# Shaping an antibody Fv against a Rhizobium DUF982 protein

The starting design is a 229-residue antibody Fv that sits across a largely helical face and the adjoining loops of its target, a DUF982 domain-containing protein from Rhizobium.

Target sequence: MLARTGKNGALEFIGTAEEALRKLRSNWPRPGPAFALAVESCQDVVRSWAPSYLARIAFEEAVREAGLHP

Starting design: VH: QVQLQQPGAELVKPGASVKLSCKASGYTYRLNAMNWVKQRPGQGLEWIGNVVTYFRRTNYNEKFKNKATLTVDTSSSTAYMQLSSLTSDDSAFYYCVRVDRTDLFYWGQGTLVTVSA VL: EIVMTQAAPSVPVTPGESVSISCRSSKSLLDSDGNIALNWFLQRPGQSPQLLIYRASKRASGVPDRFSGSGSETAFTLRTSRVEAEDVGVYYCMQDVDYPFTFGSGTKLELK

Modelled complex:
Amino acid sequence: MLARTGKNGALEFIGTAEEALRKLRSNWPRPGPAFALAVESCQDVVRSWAPSYLARIAFEEAVREAGLHP
Amino acid sequence: QVQLQQPGAELVKPGASVKLSCKASGYTYRLNAMNWVKQRPGQGLEWIGNVVTYFRRTNYNEKFKNKATLTVDTSSSTAYMQLSSLTSDDSAFYYCVRVDRTDLFYWGQGTLVTVSA
Amino acid sequence: EIVMTQAAPSVPVTPGESVSISCRSSKSLLDSDGNIALNWFLQRPGQSPQLLIYRASKRASGVPDRFSGSGSETAFTLRTSRVEAEDVGVYYCMQDVDYPFTFGSGTKLELK
Repeated sequence: MLARTGKNGALEFIGTAEEALRKLRSNWPRPGPAFALAVESCQDVVRSWAPSYLARIAFEEAVREAGLHP
Repeated sequence: QVQLQQPGAELVKPGASVKLSCKASGYTYRLNAMNWVKQRPGQGLEWIGNVVTYFRRTNYNEKFKNKATLTVDTSSSTAYMQLSSLTSDDSAFYYCVRVDRTDLFYWGQGTLVTVSA
Repeated sequence: EIVMTQAAPSVPVTPGESVSISCRSSKSLLDSDGNIALNWFLQRPGQSPQLLIYRASKRASGVPDRFSGSGSETAFTLRTSRVEAEDVGVYYCMQDVDYPFTFGSGTKLELK
């Protein structure tokens, strides 16, 4: 997905749960309920427990929650 | 361990609608997908769609988008599927199938819908 | 739409023998995280399906270790060793990489 997680709010393509986790763990600007679910679900995908589509949806919502959507 | 409860059977008339329920109990994880699957007696499985429940995102198989309406009631932990304009082709078992971090693809027992004049 | 093909509609088996069931996909099931989104279910007579294998090769909780899965991006095999009477039923492969999610047509495992 595309998100404003680049330097100075530049758009980046984030294609993996591991990439999403790195962004979530790096000075996330507005952590809230969607942020918490995104961290948990992306961790689950990295450990090969959960379907990627749940983590993808949670990350999209965390991006929206933080105002980082395109 | 999640438990999914579906009514065993529904008898309905052609042209009517039916609203099938799937109640989750033992439910402790809010982010999940509730999938719905059709199986005509003695035949294969068809994915109808799902709801990602916390965020209320719905995804439909195009084949069913004018037949099925998927909703959730988080306060009662119940997912619903409404089937509209019923015909004999809609007579089938309908399963709810839950996916979350603890239970990958947990199936309900199914509801047999019989459409009969 | 990804088409899932199970070429054999049935496989007769003798209890105690090993059996393999094949499934092919019309497109790669490799997702962006490097996981293969292929699942196997068993539907015993009169029952709802149950998950046996996820991510092509991982056994679900409570599934006997005589079940194993393998495969590449488009070709998959479910094996069960030392077949027991409780293994009788219809085996379905299913992909959850792209919407709509799709199932194979099923392979019925029957005792001779």

Numbering runs sequentially along each chain, and binder residues are marked VH or VL. VH Leu31, Val52, Tyr54 and Phe55 cover a hydrophobic patch formed by the target's Leu37, Leu54 and Ile57. Nearby, VH Arg57 pairs with target Glu60 and Glu61, and VH Arg101 with Glu40 and Asp44. VL contributes mostly hydrogen bonds, to target Ser52 and to exposed backbone.

Every structure and outcome here is computed by modelling the interface, and none has been confirmed by experiment. Each variant carries two mutations, so their separate effects can only be inferred.

## CDR-H2 and the target's helical face

What happens when VH F55S is combined with VL D31Y? VH Phe55 lies against target Ala34, Leu37, Ile57, Ala58 and Glu61, while VL Asp31 hydrogen-bonds to target Ser52. Predicted affinity is far lower than for the starting design. The model cannot place this variant reliably, so there are no new contacts to inspect. Serine probably leaves the hydrophobic patch uncovered, and tyrosine may be too bulky for the aspartate's place.

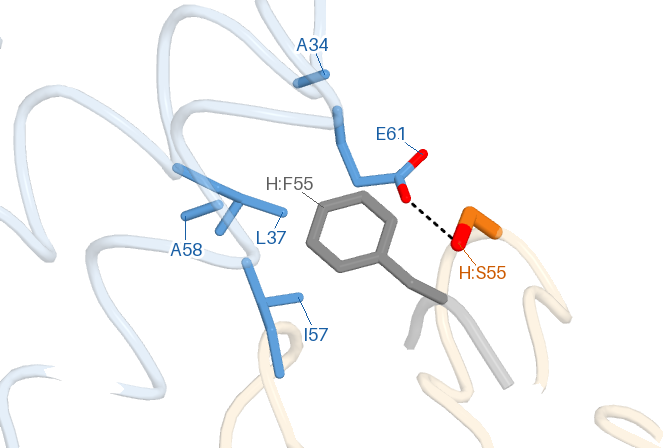
VH F55S is shown with target Ala34, Leu37, Ile57, Ala58 and Glu61, with the old side chain gray, the new one orange and the target's residues blue. Only one of the repeated predictions is pictured each time, with dashes for its possible hydrogen bonds; the description keeps to bonds found in a majority of the models.

How does VH F55G fare alongside VL D96G? The same ring is replaced, this time with a change at an aspartate that only grazes target Pro51 and Tyr53. The pair is predicted to be strongly deleterious, again with no trustworthy binding geometry. Since VL Asp96 touches so little, the missing ring is the likelier cause, although glycine could also loosen either loop.

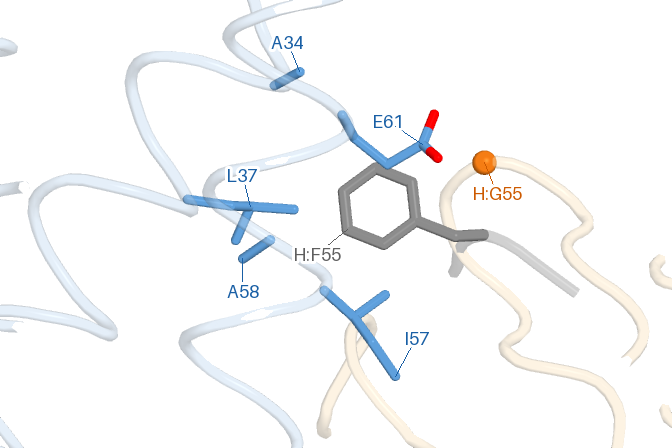
VH F55G is shown with target Ala34, Leu37, Ile57, Ala58 and Glu61.

And what of VH F55A with VL D33G? Besides changing the ring, this replaces an aspartate that contacts target Thr16 and Val45 and hydrogen-bonds to Ser52 and the Ala17 backbone. The variant is expected to reduce affinity greatly, and its placement is also uncertain. Shrinking VH Phe55 is common to these three variants, which suggests the patch needs a large nonpolar side chain.

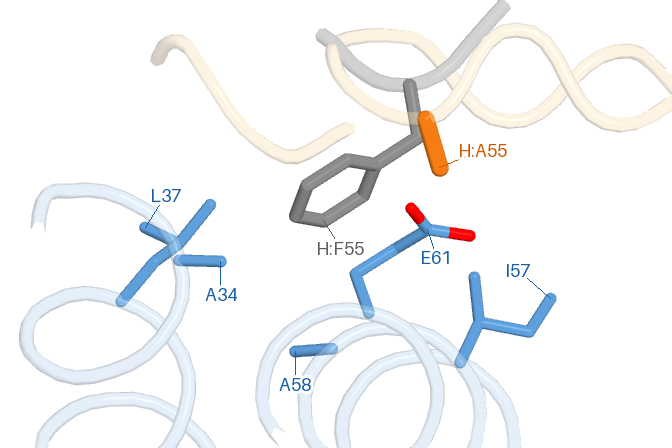
VH F55A is shown with target Ala34, Leu37, Ile57, Ala58 and Glu61.

What do VH Y54F and VL S32N do together? The tyrosine rests on target Leu37, and the serine hydrogen-bonds to the backbone of target Gly15. The change is predicted to be beneficial, and this variant becomes the running best. VH Phe54 reaches target Pro33 as well as Leu37, and VL Asn32 keeps the backbone bond. VH Arg30 and Leu31 also gain packing, on target Leu37 and Ala58 respectively. A ring without a hydroxyl may settle more easily on this nonpolar surface.

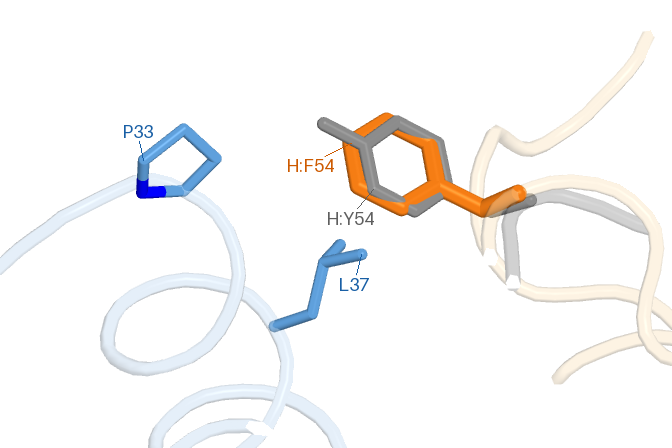
VH Y54F is shown with target Pro33 and Leu37.

Where does adding VH R57P and VL F101I lead? The arginine lies on target Ile57 and forms salt bridges with Glu60 and Glu61, though it is also near Arg56 and Arg64. The phenylalanine packs against target Tyr53. Predicted affinity falls far below that of the running best, and no dependable complex emerges. Proline removes the charge and may distort CDR-H2, while isoleucine gives up an aromatic contact.

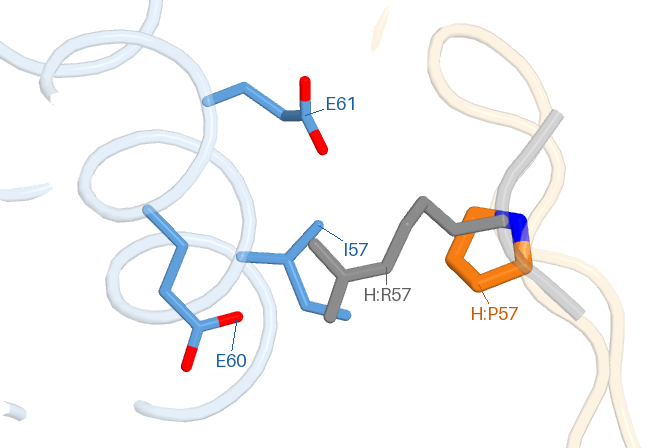
VH R57P is shown with target Ile57, Glu60 and Glu61.

## The target loop around Trp49

What follows from VH T102I with VL N35Y? The threonine only brushes target Trp49, and the asparagine sits at the fringe of target Val45, Ser48 and Ser52. These mutations are expected to enhance affinity, and both enter the running best. VH Ile102 packs on target Trp49 and Pro51 and makes a backbone-to-backbone hydrogen bond with Trp49. VL Tyr35 lies against target Val45 and Ser48 and hydrogen-bonds to the backbone of Val45 and Val46. Gripping this loop from both chains plausibly outweighs a few contacts lost elsewhere.

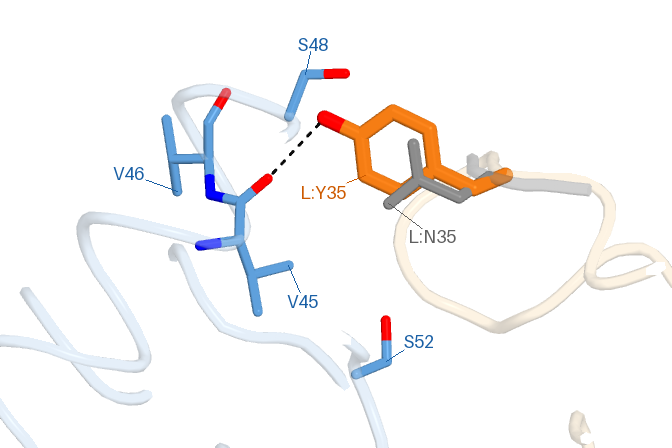
VL N35Y is shown with target Val45, Val46, Ser48 and Ser52.

How does the design respond to VL D31T and Y35K? These replace the aspartate bonded to target Ser52 and the tyrosine just fitted against Val45, Val46 and Ser48. The pair is predicted to be harmful. Both new side chains make only glancing contact, and VH Ile102 loses its hold on target Trp49 and Pro51. Threonine is probably a poorer hydrogen-bond partner here, and flexible lysine lacks the ring's flat packing surface.

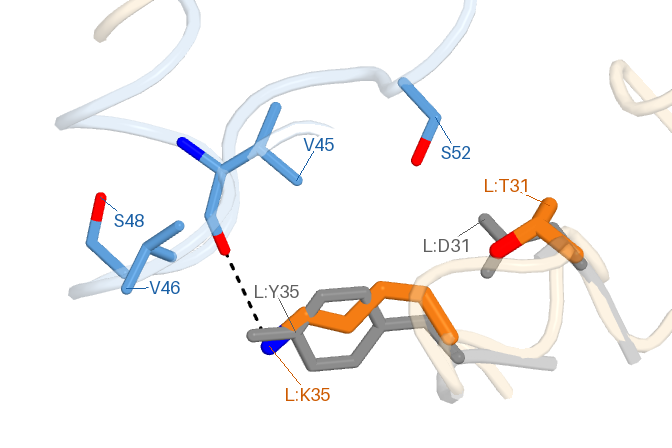
VL Y35K and D31T are shown with target Val45, Val46, Ser48 and Ser52.

What is the effect of VH I102M with VL D33E? The isoleucine holds target Trp49 and Pro51, and the aspartate touches target Val45 while bonding to Ser52 and the Ala17 backbone. Predicted affinity is much lower. VH Met102 makes no lasting contact. VL Glu33 keeps the Ala17 bond and adds packing, but loses Ser52, and VL Asn32 lets go of target Gly15. Even with similar chemistry, longer side chains seem to fit these sites poorly.

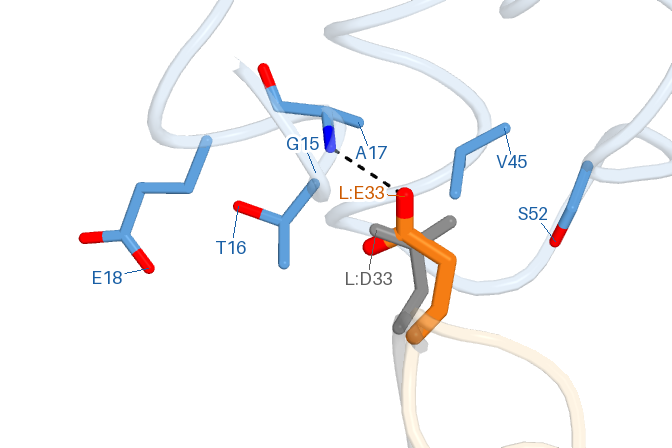
VL D33E is shown with target Gly15, Thr16, Ala17, Glu18, Val45 and Ser52.

## Around the target's Tyr53, Leu37 and Asp44

How do VH R30T and VL Y99F compare with the running best? The arginine leans on target Leu37, and the tyrosine scarcely meets target Tyr53 and Ile57. Together they are predicted to be helpful, and both are carried forward. VH Thr30 retains the Leu37 contact, while VL Phe99 now packs against Tyr53 and Ile57. Dropping the hydroxyl may let the ring sit closer to those residues, though the threonine could contribute too.

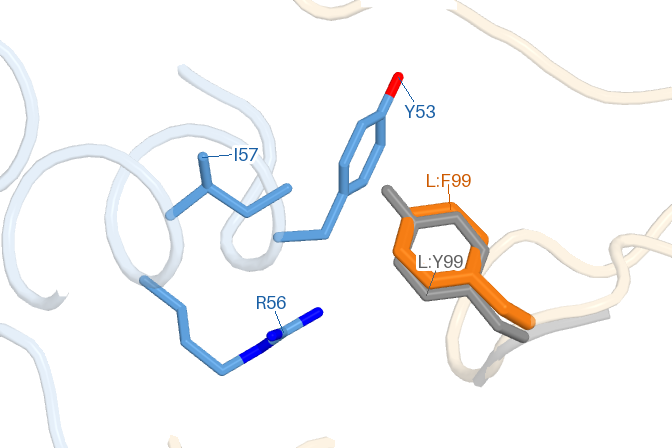
VL Y99F is shown with target Tyr53, Arg56 and Ile57.

What if glycine goes in at two places, with VH T30G and R101G? The threonine touches target Leu37, and the arginine now pairs with target Asp44 and lies against Trp49. This variant is expected to reduce affinity sharply. Both glycines are left almost out of contact, and VL Tyr35 loses its bond to the target's Val46 backbone. The lost salt bridge and packing are likely causes, perhaps along with greater loop flexibility.

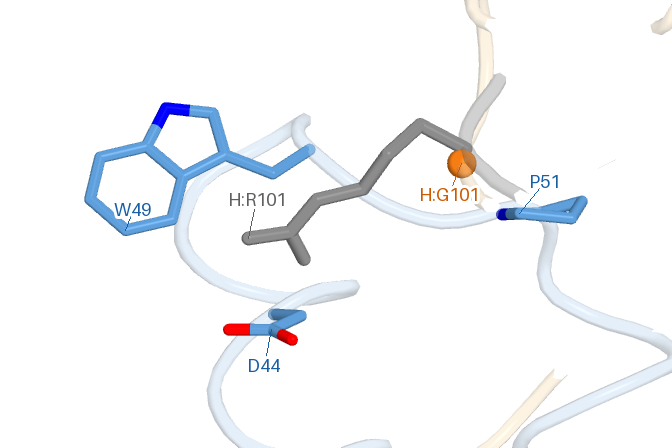
VH R101G is shown with target Asp44, Trp49 and Pro51.

What about VH R101K with VL Y35W? One mutation keeps a positive charge where arginine meets target Asp44 and Trp49. The other keeps a ring where tyrosine meets target Val45, Val46 and Ser48. The combination is predicted to be deleterious. VH Lys101 forms salt bridges with target Glu40 and Asp44 but leaves Trp49. VL Trp35 packs on target Ala50 without the tyrosine's backbone bonds, and VH Ile102 disengages. Charge and aromatic character alone appear insufficient to hold this loop.

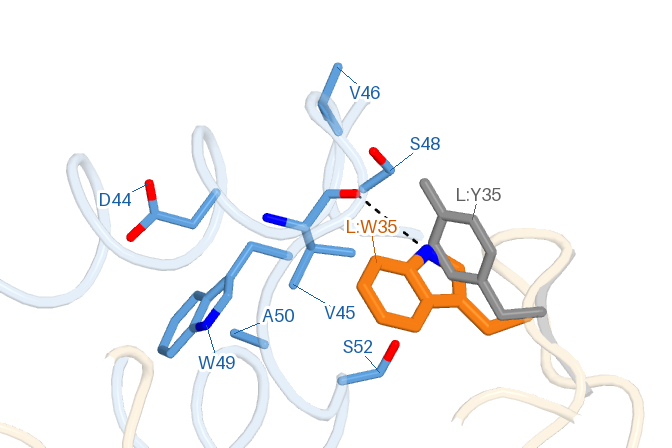
VL Y35W is shown with target Asp44, Val45, Val46, Ser48, Trp49, Ala50 and Ser52.

How do VH L31H and VL D31L play out? The leucine sits on target Leu54 and Ala58, and the aspartate bonds to target Ser52. Predicted affinity drops steeply. VH His31 keeps the leucine's contacts, adds target Leu37 and hydrogen-bonds to the Leu54 backbone. However, VL Leu31 cannot bond to Ser52, and VH Val52 and Ile102 lose packing. The histidine's extra contacts may come at the cost of a polar ring on a hydrophobic patch.

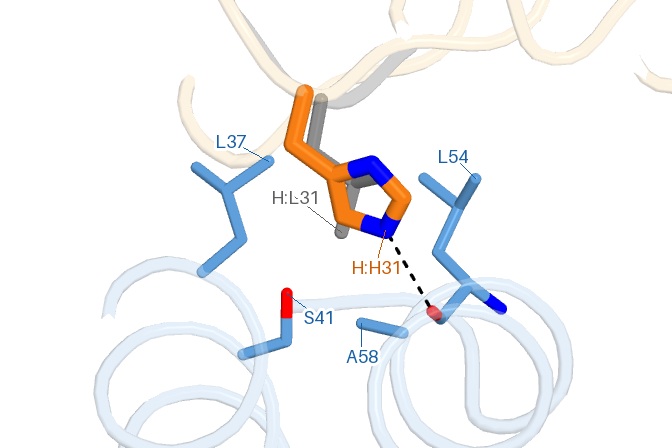
VH L31H is shown with target Leu37, Ser41, Leu54 and Ala58.

## VL's polar contacts and the neighbouring VH loops

What comes of VL D33P with VL R55V? The aspartate bridges target Ser52 and the Ala17 backbone. The arginine lies along target Ser48 and bonds to the backbone of Ser48 and Ala50. The mutations are predicted to be harmful. VL Pro33 merely packs on target Thr16, VL Val55 hardly reaches Ser48, and VH Ile102 parts from target Trp49. Neither new side chain can hydrogen-bond, which probably explains the loss.

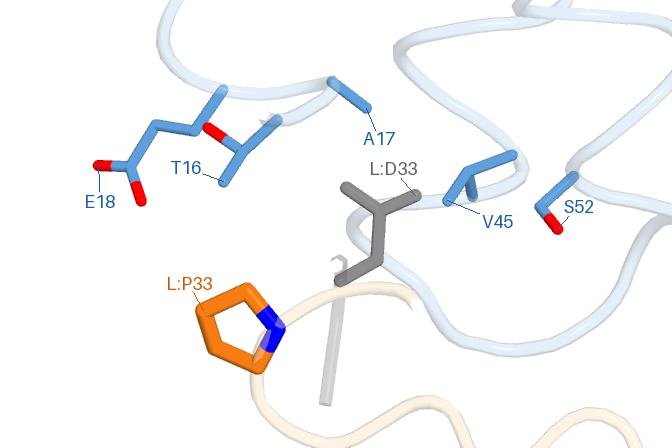
VL D33P is shown with target Thr16, Ala17, Glu18, Val45 and Ser52.

What changes with VH I102L and VL D96N? The isoleucine engages target Trp49 and Pro51, whereas the aspartate only skims target Tyr53. Predicted affinity is lower than for the running best. Neither replacement keeps a consistent contact, and VL Phe99 loses target Ile57. Leucine, like methionine, lacks isoleucine's branch next to the backbone. That branch may help shape CDR-H3, but threonine has it too, so nonpolar bulk probably matters as well.

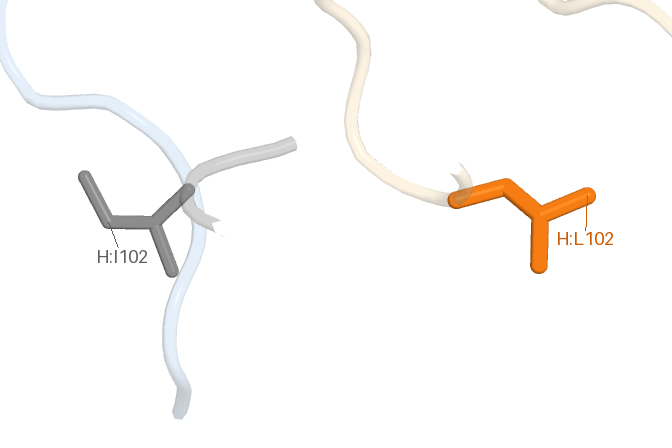
VH I102L is shown with the old binder laid onto the new pose and no target residue close enough to be drawn.

How does VH N59H do in the company of VL D33S? The asparagine is at the margin of target Ile57, and the aspartate contacts target Ala17, Val45 and Ser52. The pair is predicted to be highly deleterious. VH His59 remains marginal. VL Ser33 keeps the Ala17 backbone bond but loses Val45 and Ser52, and VH Ile102 again releases the target loop. Aspartate may have just the length and shape needed to span both hydrogen-bond partners.

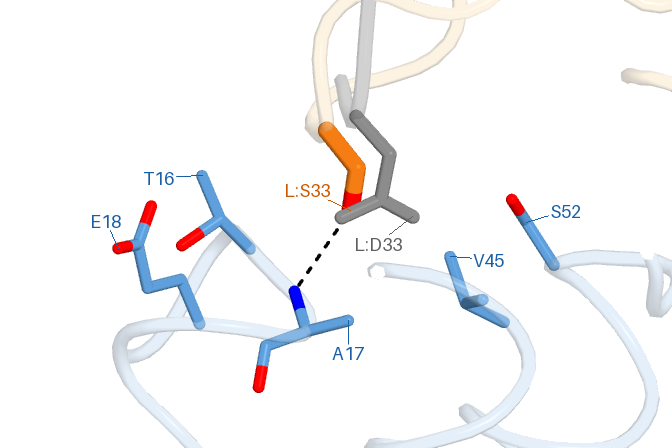
VL D33S is shown with target Thr16, Ala17, Glu18, Val45 and Ser52.

What results from VH N50S with VH F54W? The asparagine lightly touches target Tyr53, and the phenylalanine covers target Pro33 and Leu37. This variant is expected to reduce affinity substantially. VH Ser50 has no persistent contact, VH Trp54 keeps Leu37 but loses Pro33, and VH Ile102 comes away from target Trp49. The larger ring may shift the whole Fv, although the local contacts do not account for so large a drop.

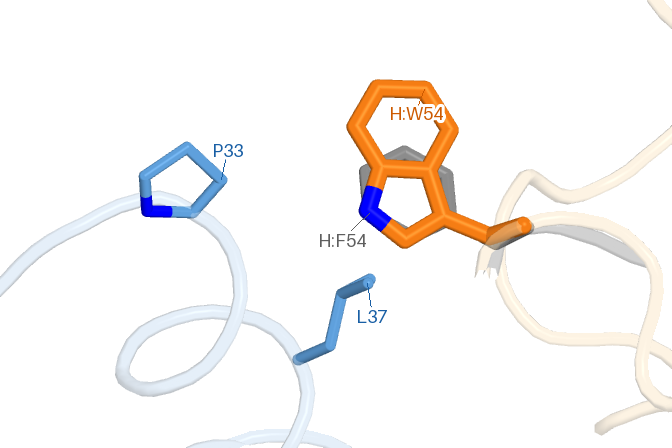
VH F54W is shown with target Pro33 and Leu37.

## What this target wants from a binder

The best design overall carries VH R30T, Y54F and T102I with VL S32N, N35Y and Y99F. Its predicted affinity is far higher than that of the starting design, and its interface is modelled with confidence.

Final design: VH: QVQLQQPGAELVKPGASVKLSCKASGYTYTLNAMNWVKQRPGQGLEWIGNVVTFFRRTNYNEKFKNKATLTVDTSSSTAYMQLSSLTSDDSAFYYCVRVDRIDLFYWGQGTLVTVSA VL: EIVMTQAAPSVPVTPGESVSISCRSSKSLLDNDGYIALNWFLQRPGQSPQLLIYRASKRASGVPDRFSGSGSETAFTLRTSRVEAEDVGVYYCMQDVDFPFTFGSGTKLELK

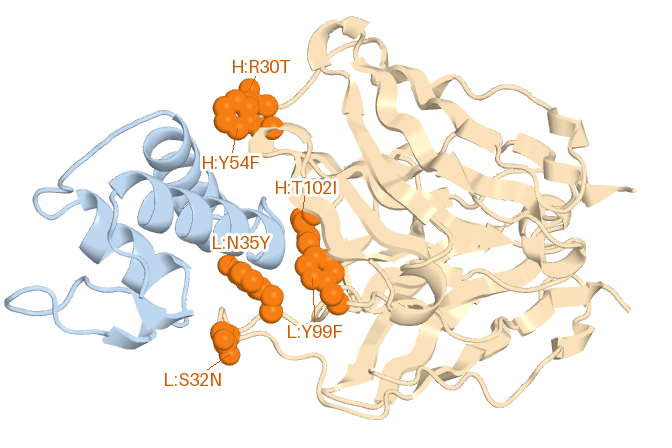
The whole final complex is shown with the target pale blue, the binder pale orange and the side chains that differ from the start as orange spheres.

On the target's helical face, the predictions favor nonpolar cover. VH Phe54 and Phe55 span target Pro33, Ala34, Leu37 and Ala58, supported by VH Thr30, Leu31 and Val52, while VL Phe99 and Phe101 meet target Tyr53. At the acidic edges they favor arginine, with VH Arg57 facing target Glu60 and Glu61, and VH Arg101 facing Asp44.

From target Val45 to Ser52, the predictions favor close fit and hydrogen bonding. VH Ile102 holds target Trp49 and Pro51, VL Tyr35 and Arg55 bond to exposed backbone, and VL Asp31 and Asp33 share target Ser52. VL Asp33 and Asn32 also secure the target backbone at Ala17 and Gly15.

With the caution that every mutation was tried in a pair, the predictions argue against shrinking VH Phe55, putting glycine or proline at contact positions, or replacing VL Asp31 or Asp33. Even similar side chains warrant care: variants with leucine or methionine at VH 102, or tryptophan at VH 54 or VL 35, all have lower predicted affinity.